# Changes to a nanobody against a bacterial transcriptional regulator

The target is a bacterial transcriptional regulator, or possibly one domain of it. The site spans a helix, a strand and neighbouring loops.

Target sequence: MTKEDAGSPPAGEGEKTPLIEYPSVYTFKVMGAQGAGFVEHVRELFKRFLGTELSPDSIREQPSSKGKYVSLSVSVYLLSEEQRRAIYDGLHKDERVIYYL

Starting nanobody (VHH) sequence: QVQLQESGGGLVQPGSSLRLSCAASGFTFSDNTMHWVRQAPGKGPEWVSSISKSSKYINYATSVKGRFSISRDNPSKTLYLQMNSLRPEDSAVYYCAALVLNFDSDYGGVTYYRGQGTQVTVSS

A model of the two together, with the target as the first chain:
């Protein structure tokens, strides 16, 4: 199928993150099944991570070529590496998230 | 020392069934979403299916939905793929895969692991 559907990991398996200077805007990529309120689920998930609601334009959606899966880009103003790691841990534990980067 | 080892592939005729297994170790299997990915010669990897840690959320690529069934057994740390009504287009090396968090000083901590793969060939 196309290279963007199904949440296939890219050829660069488990990319290392560059050293980040904080605070900065960081973009998480989060993929899950389309429908059943996945975008809303991710919005609520990040609200729990951050303690405040994301702005409406913080999430950009890119549905798969088949329309059954979506990749979301979630932009967050991160204050620390500890916050980034806590968000990744939360994404990892969430049962509806298929992939994240 | 994450290890994933696939088995159960083979050469079969169209319409046949196969069941793949994946033995996992070196990470907390029961806390991870697990995936099947396949790669045909000369093509990029194609995601096949995913299953959440409790099996509550299961997803399939459109090309296999209705024919393939993913399952897991958390006590035995084993992932399965039941493949029915196999077609020549399903011929590929099949890999199980996991995204594992490992925060070290040099990188952001998400590492993709897959095993060595098991060959499935569907041909008359």

All structures and binding outcomes here come from computation, and none is measured. Numbering runs sequentially along each chain, without an antibody scheme.

Initially, the binder's CDR3 loop lies against target Tyr88, Tyr99 and Tyr100, CDR2 surrounds target Glu95, and CDR1 meets target Ile98. Each step modifies the working design, meaning the best so far, and is compared with it.

## Step 1

The changes are p.Asn32His/p.Ser50Asn/p.Leu99Lys/p.Phe103Arg. Binder Asn32 and Ser50 graze target His92 and Ile98, respectively. In CDR3, Leu99 rests on target Tyr99 and Tyr100, and Phe103 on target Arg85 and Tyr88.

Predicted binding is far weaker, and no reliable pose emerges. Charging two hydrophobic contacts is a plausible cause, though the changes cannot be separated.

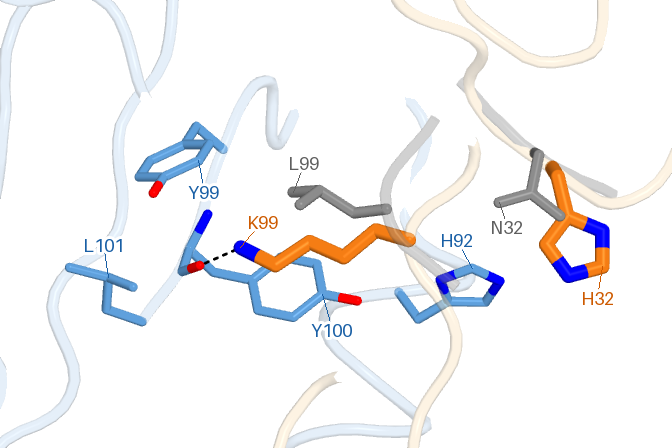
Changes p.Leu99Lys/p.Asn32His near target His92, Tyr99 and Tyr100, with old side chains gray, new ones orange and target residues blue. Only one of the repeated predictions is pictured each time, with dashes for its possible hydrogen bonds; the text counts only contacts that most of the models share.

## Step 2

In CDR3, p.Leu101Arg replaces a leucine lying against target Tyr88 and His92.

The variant comes out far behind in the prediction, with no dependable placement. This helix surface probably suits a compact hydrophobic group better than a long, charged one.

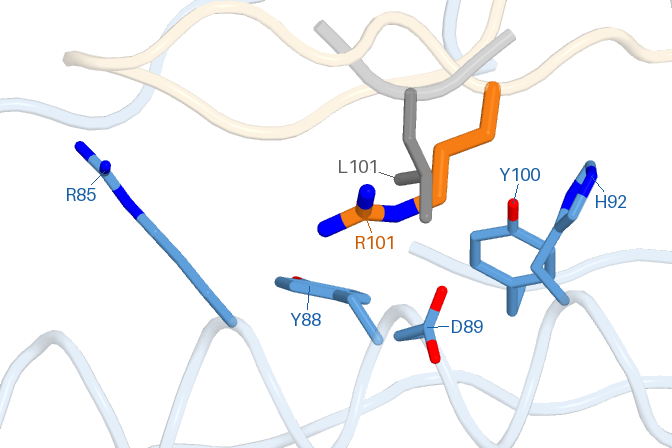
Change p.Leu101Arg beside target Tyr88, Asp89 and His92.

## Step 3

The change p.Phe103Glu exchanges the CDR3 ring that contacts target Arg85 and Tyr88 for an acid.

Predicted affinity is much lower, and the pose is uncertain. Glutamate could in principle pair with target Arg85, but apparently cannot replace the ring's packing.

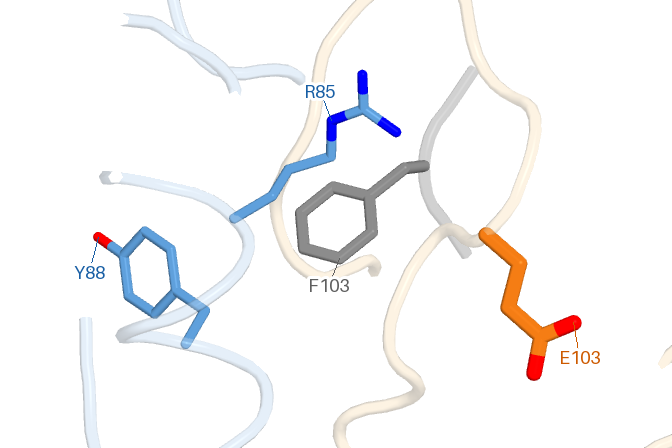
Change p.Phe103Glu beside target Arg85 and Tyr88.

## Step 4

This step combines p.Lys53Arg/p.Leu99Lys/p.Leu101Gly/p.Tyr112Phe. In CDR2, Lys53 contacts target Glu95 and hydrogen-bonds to the target's Lys93 backbone. The two leucines cover target Tyr88, His92, Tyr99 and Tyr100, while binder Tyr112 meets target Glu13.

The combination is predicted to impair binding and gives no trustworthy pose. Losing both leucines' packing may be responsible.

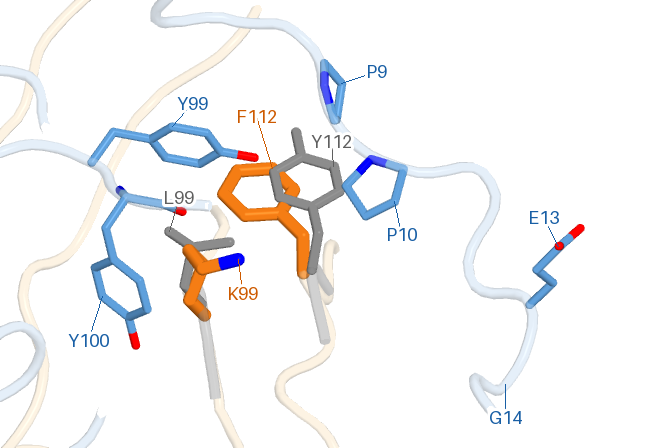
Changes p.Tyr112Phe/p.Leu99Lys with target Glu13, Tyr99 and Tyr100.

## Step 5

With p.Phe103Leu, an aliphatic side chain replaces the ring against target Arg85 and Tyr88.

Predicted binding is far weaker, and the binder cannot be placed reliably. Hydrophobicity alone seems insufficient: a flat aromatic face probably fits arginine and tyrosine better than a branched group.

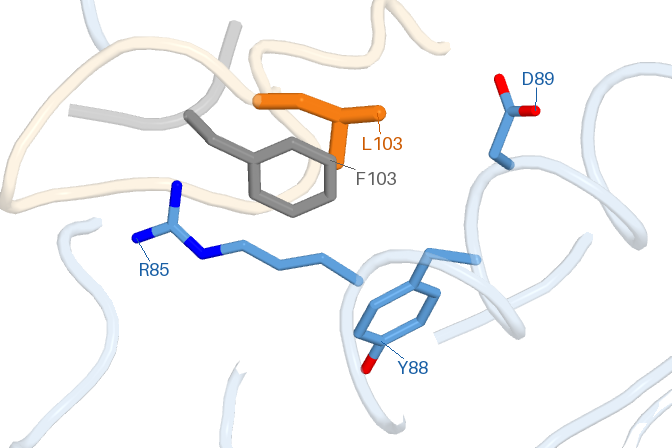
Change p.Phe103Leu near target Arg85, Tyr88 and Asp89.

## Step 6

The change p.Tyr112Val shrinks a CDR3 residue that leans on target Glu13.

Predicted affinity is essentially unchanged, so the starting design stays. Valine only brushes target Asp5, Pro10 and Tyr99, suggesting that the tyrosine's contact contributes little.

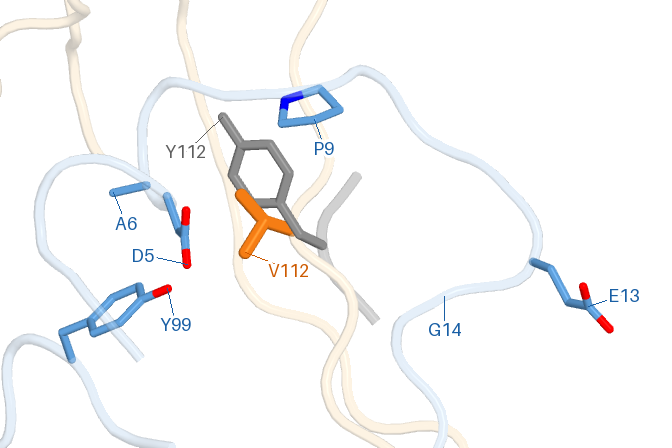
Change p.Tyr112Val with target Asp5, Glu13 and Tyr99.

## Step 7

In CDR2, p.Ser52Lys replaces a serine that sits against target Glu95 and hydrogen-bonds to it.

This is predicted to impair binding severely, leaving the pose unresolved. Despite its complementary charge, lysine is probably too long for the space the hydroxyl occupies.

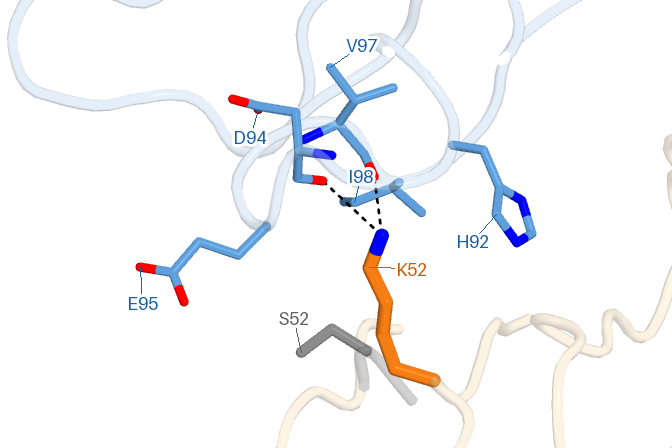
Change p.Ser52Lys near target Glu95, Val97 and Ile98.

## Step 8

The change p.Leu99Gln puts an amide where a CDR3 leucine contacts target Tyr99 and Tyr100.

The variant comes out ahead in the prediction and becomes the working design. Glutamine keeps both contacts and hydrogen-bonds to the target's Tyr100 backbone. Elsewhere, binder Asn32 gains a hydrogen bond to target His92, the binder's Gly108 backbone gains one to target Arg84, and binder Tyr107 meets target Glu15. The benefit likely comes from satisfying a polar group on the strand without sacrificing packing.

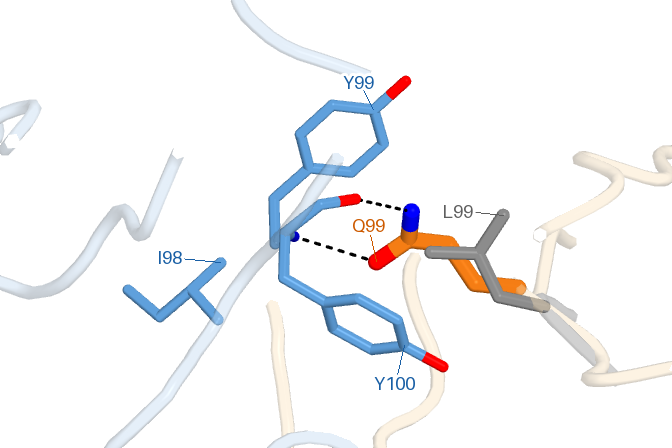
Change p.Leu99Gln beside target Ile98, Tyr99 and Tyr100.

## Step 9

In CDR2, p.Tyr57Asp replaces a ring lying across target Glu95 and Arg96.

Predicted affinity is far lower, with no credible pose. Aspartate offers less packing surface and may also repel target Glu95.

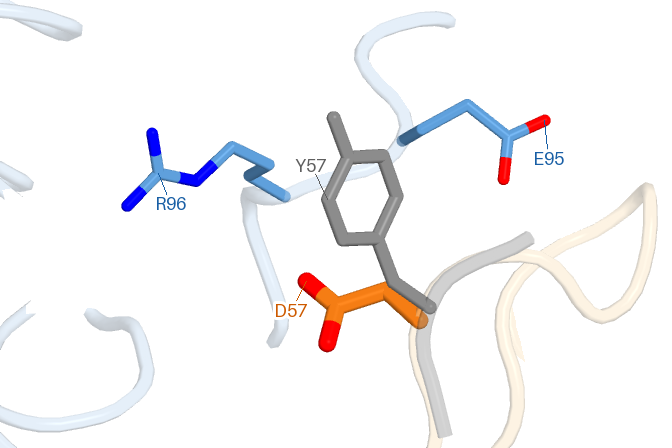
Change p.Tyr57Asp beside target Glu95 and Arg96.

## Step 10

The change p.Val110Pro alters a CDR3 residue nestled against target Tyr88 and Tyr100.

Predicted binding is stronger, and the change is carried forward. Proline contacts the same tyrosines. Binder Thr62 gains a hydrogen bond to target Lys68, binder Tyr107 trades target Glu15 and Lys16 for Leu19, and binder Gly108 loses its backbone bond to target Thr17. Proline may stiffen the loop in a suitable shape.

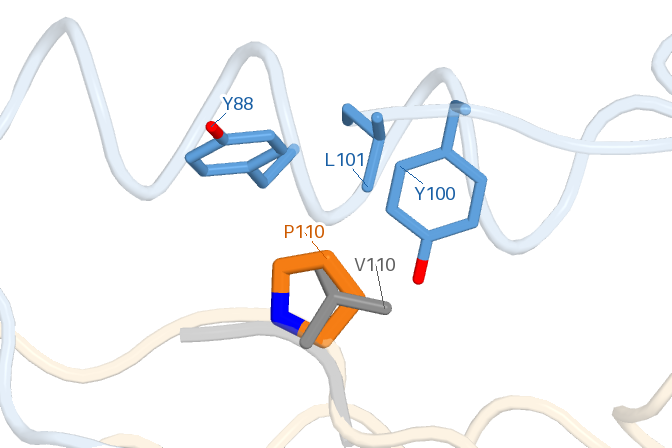
Change p.Val110Pro near target Tyr88 and Tyr100.

## Step 11

This step applies p.Thr33Lys/p.Gln99Asn/p.Phe103Asp/p.Pro110Ile. In CDR1, Thr33 skims target Val97 and Ile98. The three CDR3 residues contact target Arg85, Tyr88, Tyr99 and Tyr100.

The variant falls far behind in the prediction and adopts a different pose. Binder Lys33 bonds to the target backbone at Val97 and Ile98, and Ile110 meets target Tyr88, His92 and Tyr100. However, binder Asn99 retains only packing against target Tyr100, and Asp103 has no lasting contact. These losses probably outweigh the gains.

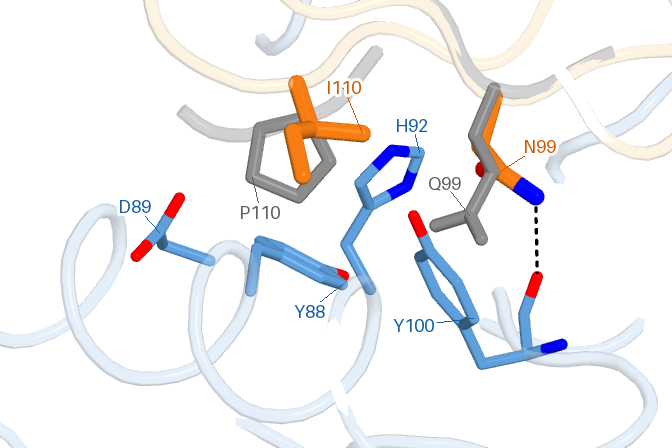
Changes p.Pro110Ile/p.Gln99Asn near target Tyr88, His92 and Tyr100, with the old binder overlaid on the new pose.

## Step 12

The changes are p.Thr33Ser/p.Ser52Asn/p.Phe103Arg/p.Tyr113Arg. Binder Thr33 grazes the target strand, Ser52 bonds to target Glu95, Phe103 rests on target Arg85 and Tyr88, and Tyr113 has no consistent partner.

Predicted affinity is lower. In a shifted pose, binder Arg103 forms a salt bridge with target Asp89 but approaches the like charge of target Lys93. Binder Asn52 bonds to the target's Glu95 backbone, while binder Ser54 loses its backbone bond to that glutamate. The new polar contacts apparently fail to offset the missing ring and disturbed CDR2.

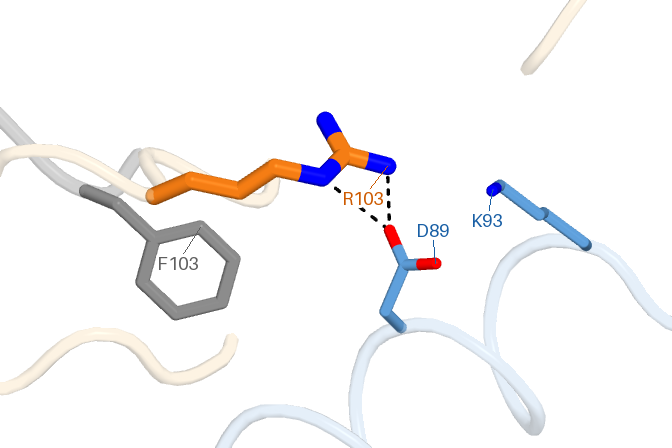
Change p.Phe103Arg near target Asp89 and Lys93, with the old binder overlaid on the new pose.

## Step 13

This step introduces p.Lys53Asp/p.Tyr107His/p.Gly108His/p.Tyr112Glu. Binder Lys53 contacts target Lys93 and Glu95. In CDR3, Tyr107 touches target Thr17, Leu19 and Glu81, the Gly108 backbone bonds to target Arg84, and Tyr112 now only brushes target Pro10 and Tyr99.

The set is predicted to improve binding and joins the working design. The pose shifts: binder His108 keeps the backbone bond and settles against target Thr17, while binder His107 disengages. Binder Asp53 still contacts target Glu95, and Glu112 grazes target Tyr99. Binder His35 and Trp47 gain packing against target Tyr99 and Lys68, respectively. This reseating may explain the gain, which this step cannot assign to one change.

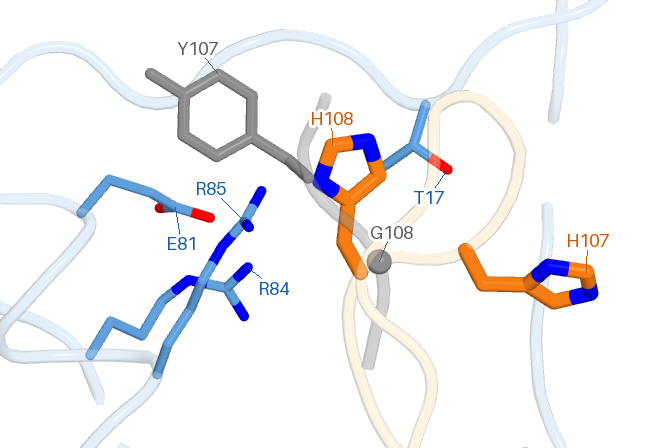
Changes p.Tyr107His/p.Gly108His near target Thr17, Glu81 and Arg84, with the old binder overlaid on the new pose.

## Step 14

The changes are p.Ser54His/p.Lys56Asn/p.Asn59Met/p.His108Ser. Binder Ser54 bonds through side chain and backbone to target Glu95, which binder Lys56 skims. Binder Asn59 contacts target Ile98, and His108 engages target Thr17 and Arg84.

Predicted binding is weaker. The pose shifts, with binder Asn56 bonding to target Glu95 and Met59 packing more widely. Yet binder His54 and Ser108 keep only their backbone bonds, and binder His35 and Trp47 lose their packing against target Tyr99. The lost contacts may matter more than the added ones.

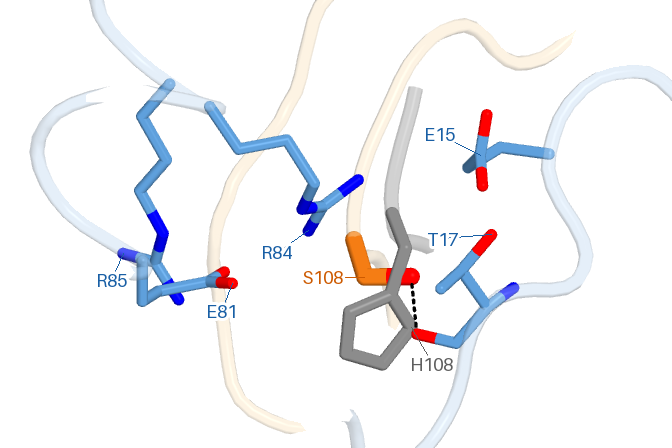
Change p.His108Ser near target Thr17, Glu81 and Arg84.

## Step 15

The change p.Glu112Tyr restores the original residue where glutamate lightly touches target Tyr99.

The variant comes out behind in the prediction. Tyrosine only grazes target Pro9 and Tyr99, but the pose shifts and binder His35 and Trp47 again lose their packing against target Tyr99. Glutamate is therefore favored in this background, perhaps indirectly, since its own contacts do not explain the preference.

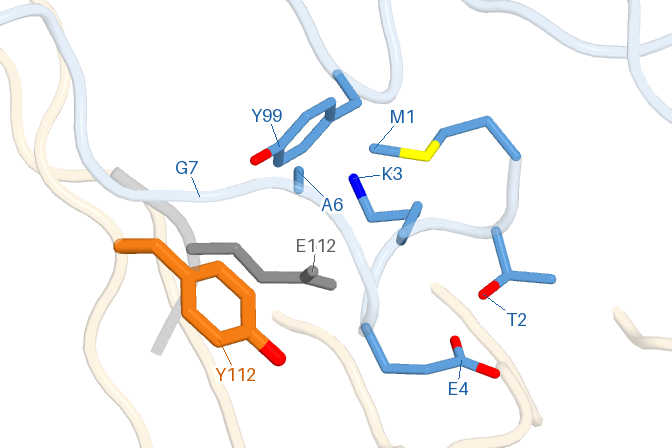
Change p.Glu112Tyr with target Tyr99 and N-terminal residues including Lys3.

## Step 16

This step combines p.His35Leu/p.Leu101Asn/p.His108Ile/p.Pro110Trp. Binder His35 contacts target Ile98 and hydrogen-bonds to target Tyr99. Binder Leu101 and Pro110 share target Tyr88 and Tyr100, while His108 meets target Thr17 and Arg84.

Predicted affinity is much lower, and no convincing pose forms. Lost hydrogen bonding, added polarity at binder position 101 and crowding by tryptophan could each contribute.

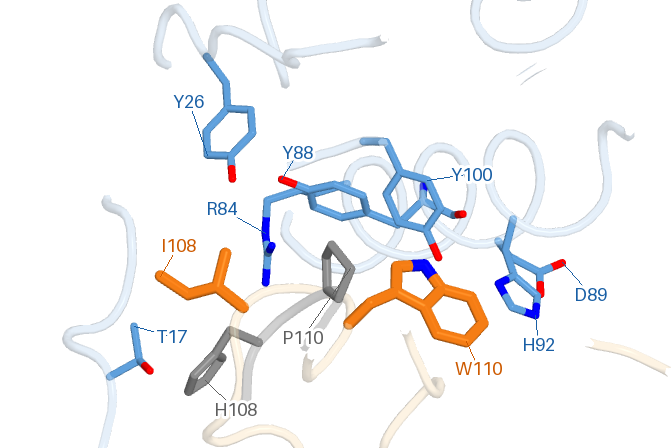
Changes p.Pro110Trp/p.His108Ile near target Thr17, Arg84, Tyr88 and Tyr100.

## Step 17

The changes are p.Asn32Phe/p.Ser54Asp/p.Phe103Ile/p.Asp106Thr. Binder Asn32 and Ser54 hydrogen-bond to target His92 and Glu95, respectively. Binder Phe103 lies against target Arg85 and Tyr88, and Asp106 skims target Glu15 and Lys16.

Predicted binding is far weaker, with the placement uncertain. Removing the ring and putting an acid beside target Glu95 are plausible causes, though neither is isolated here.

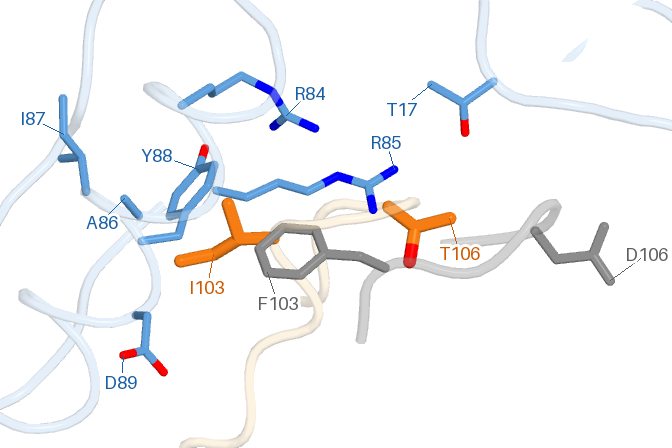
Changes p.Phe103Ile/p.Asp106Thr near target Thr17, Arg85 and Tyr88, with the variant overlaid on the earlier design's pose.

## The final design and what the target favors

The best design comes from step 13 and carries p.Lys53Asp/p.Leu99Gln/p.Tyr107His/p.Gly108His/p.Val110Pro/p.Tyr112Glu. Its predicted binding is far stronger than the starting design's, and its interface is modelled with confidence.

Final sequence: QVQLQESGGGLVQPGSSLRLSCAASGFTFSDNTMHWVRQAPGKGPEWVSSISDSSKYINYATSVKGRFSISRDNPSKTLYLQMNSLRPEDSAVYYCAAQVLNFDSDHHGPTEYRGQGTQVTVSS

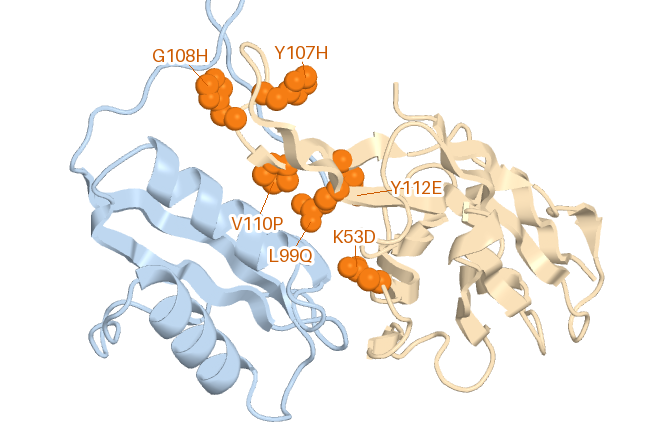
The final complex, with the target pale blue, the binder pale orange and side chains that differ from the start as orange spheres.

Against the target's helix and tyrosine-rich strand, the predictions favor a CDR3 with aromatic Phe103, hydrophobic Leu101, rigid Pro110 and Gln99, whose amide reaches the target backbone. Around target Glu95, they favor the small hydroxyl-bearing Ser52 and Ser54 of CDR2, flanked by its Tyr57 ring. The preferred pose also seats binder His35 and Trp47 against target Tyr99, with glutamate favored over tyrosine at binder position 112.

The predictions argue against arginine at binder position 101, lysine at 52, aspartate at 57, and glutamate or even leucine at 103. At this site, a nearby opposite charge appears to be a poor reason to give up close packing or an existing hydrogen bond.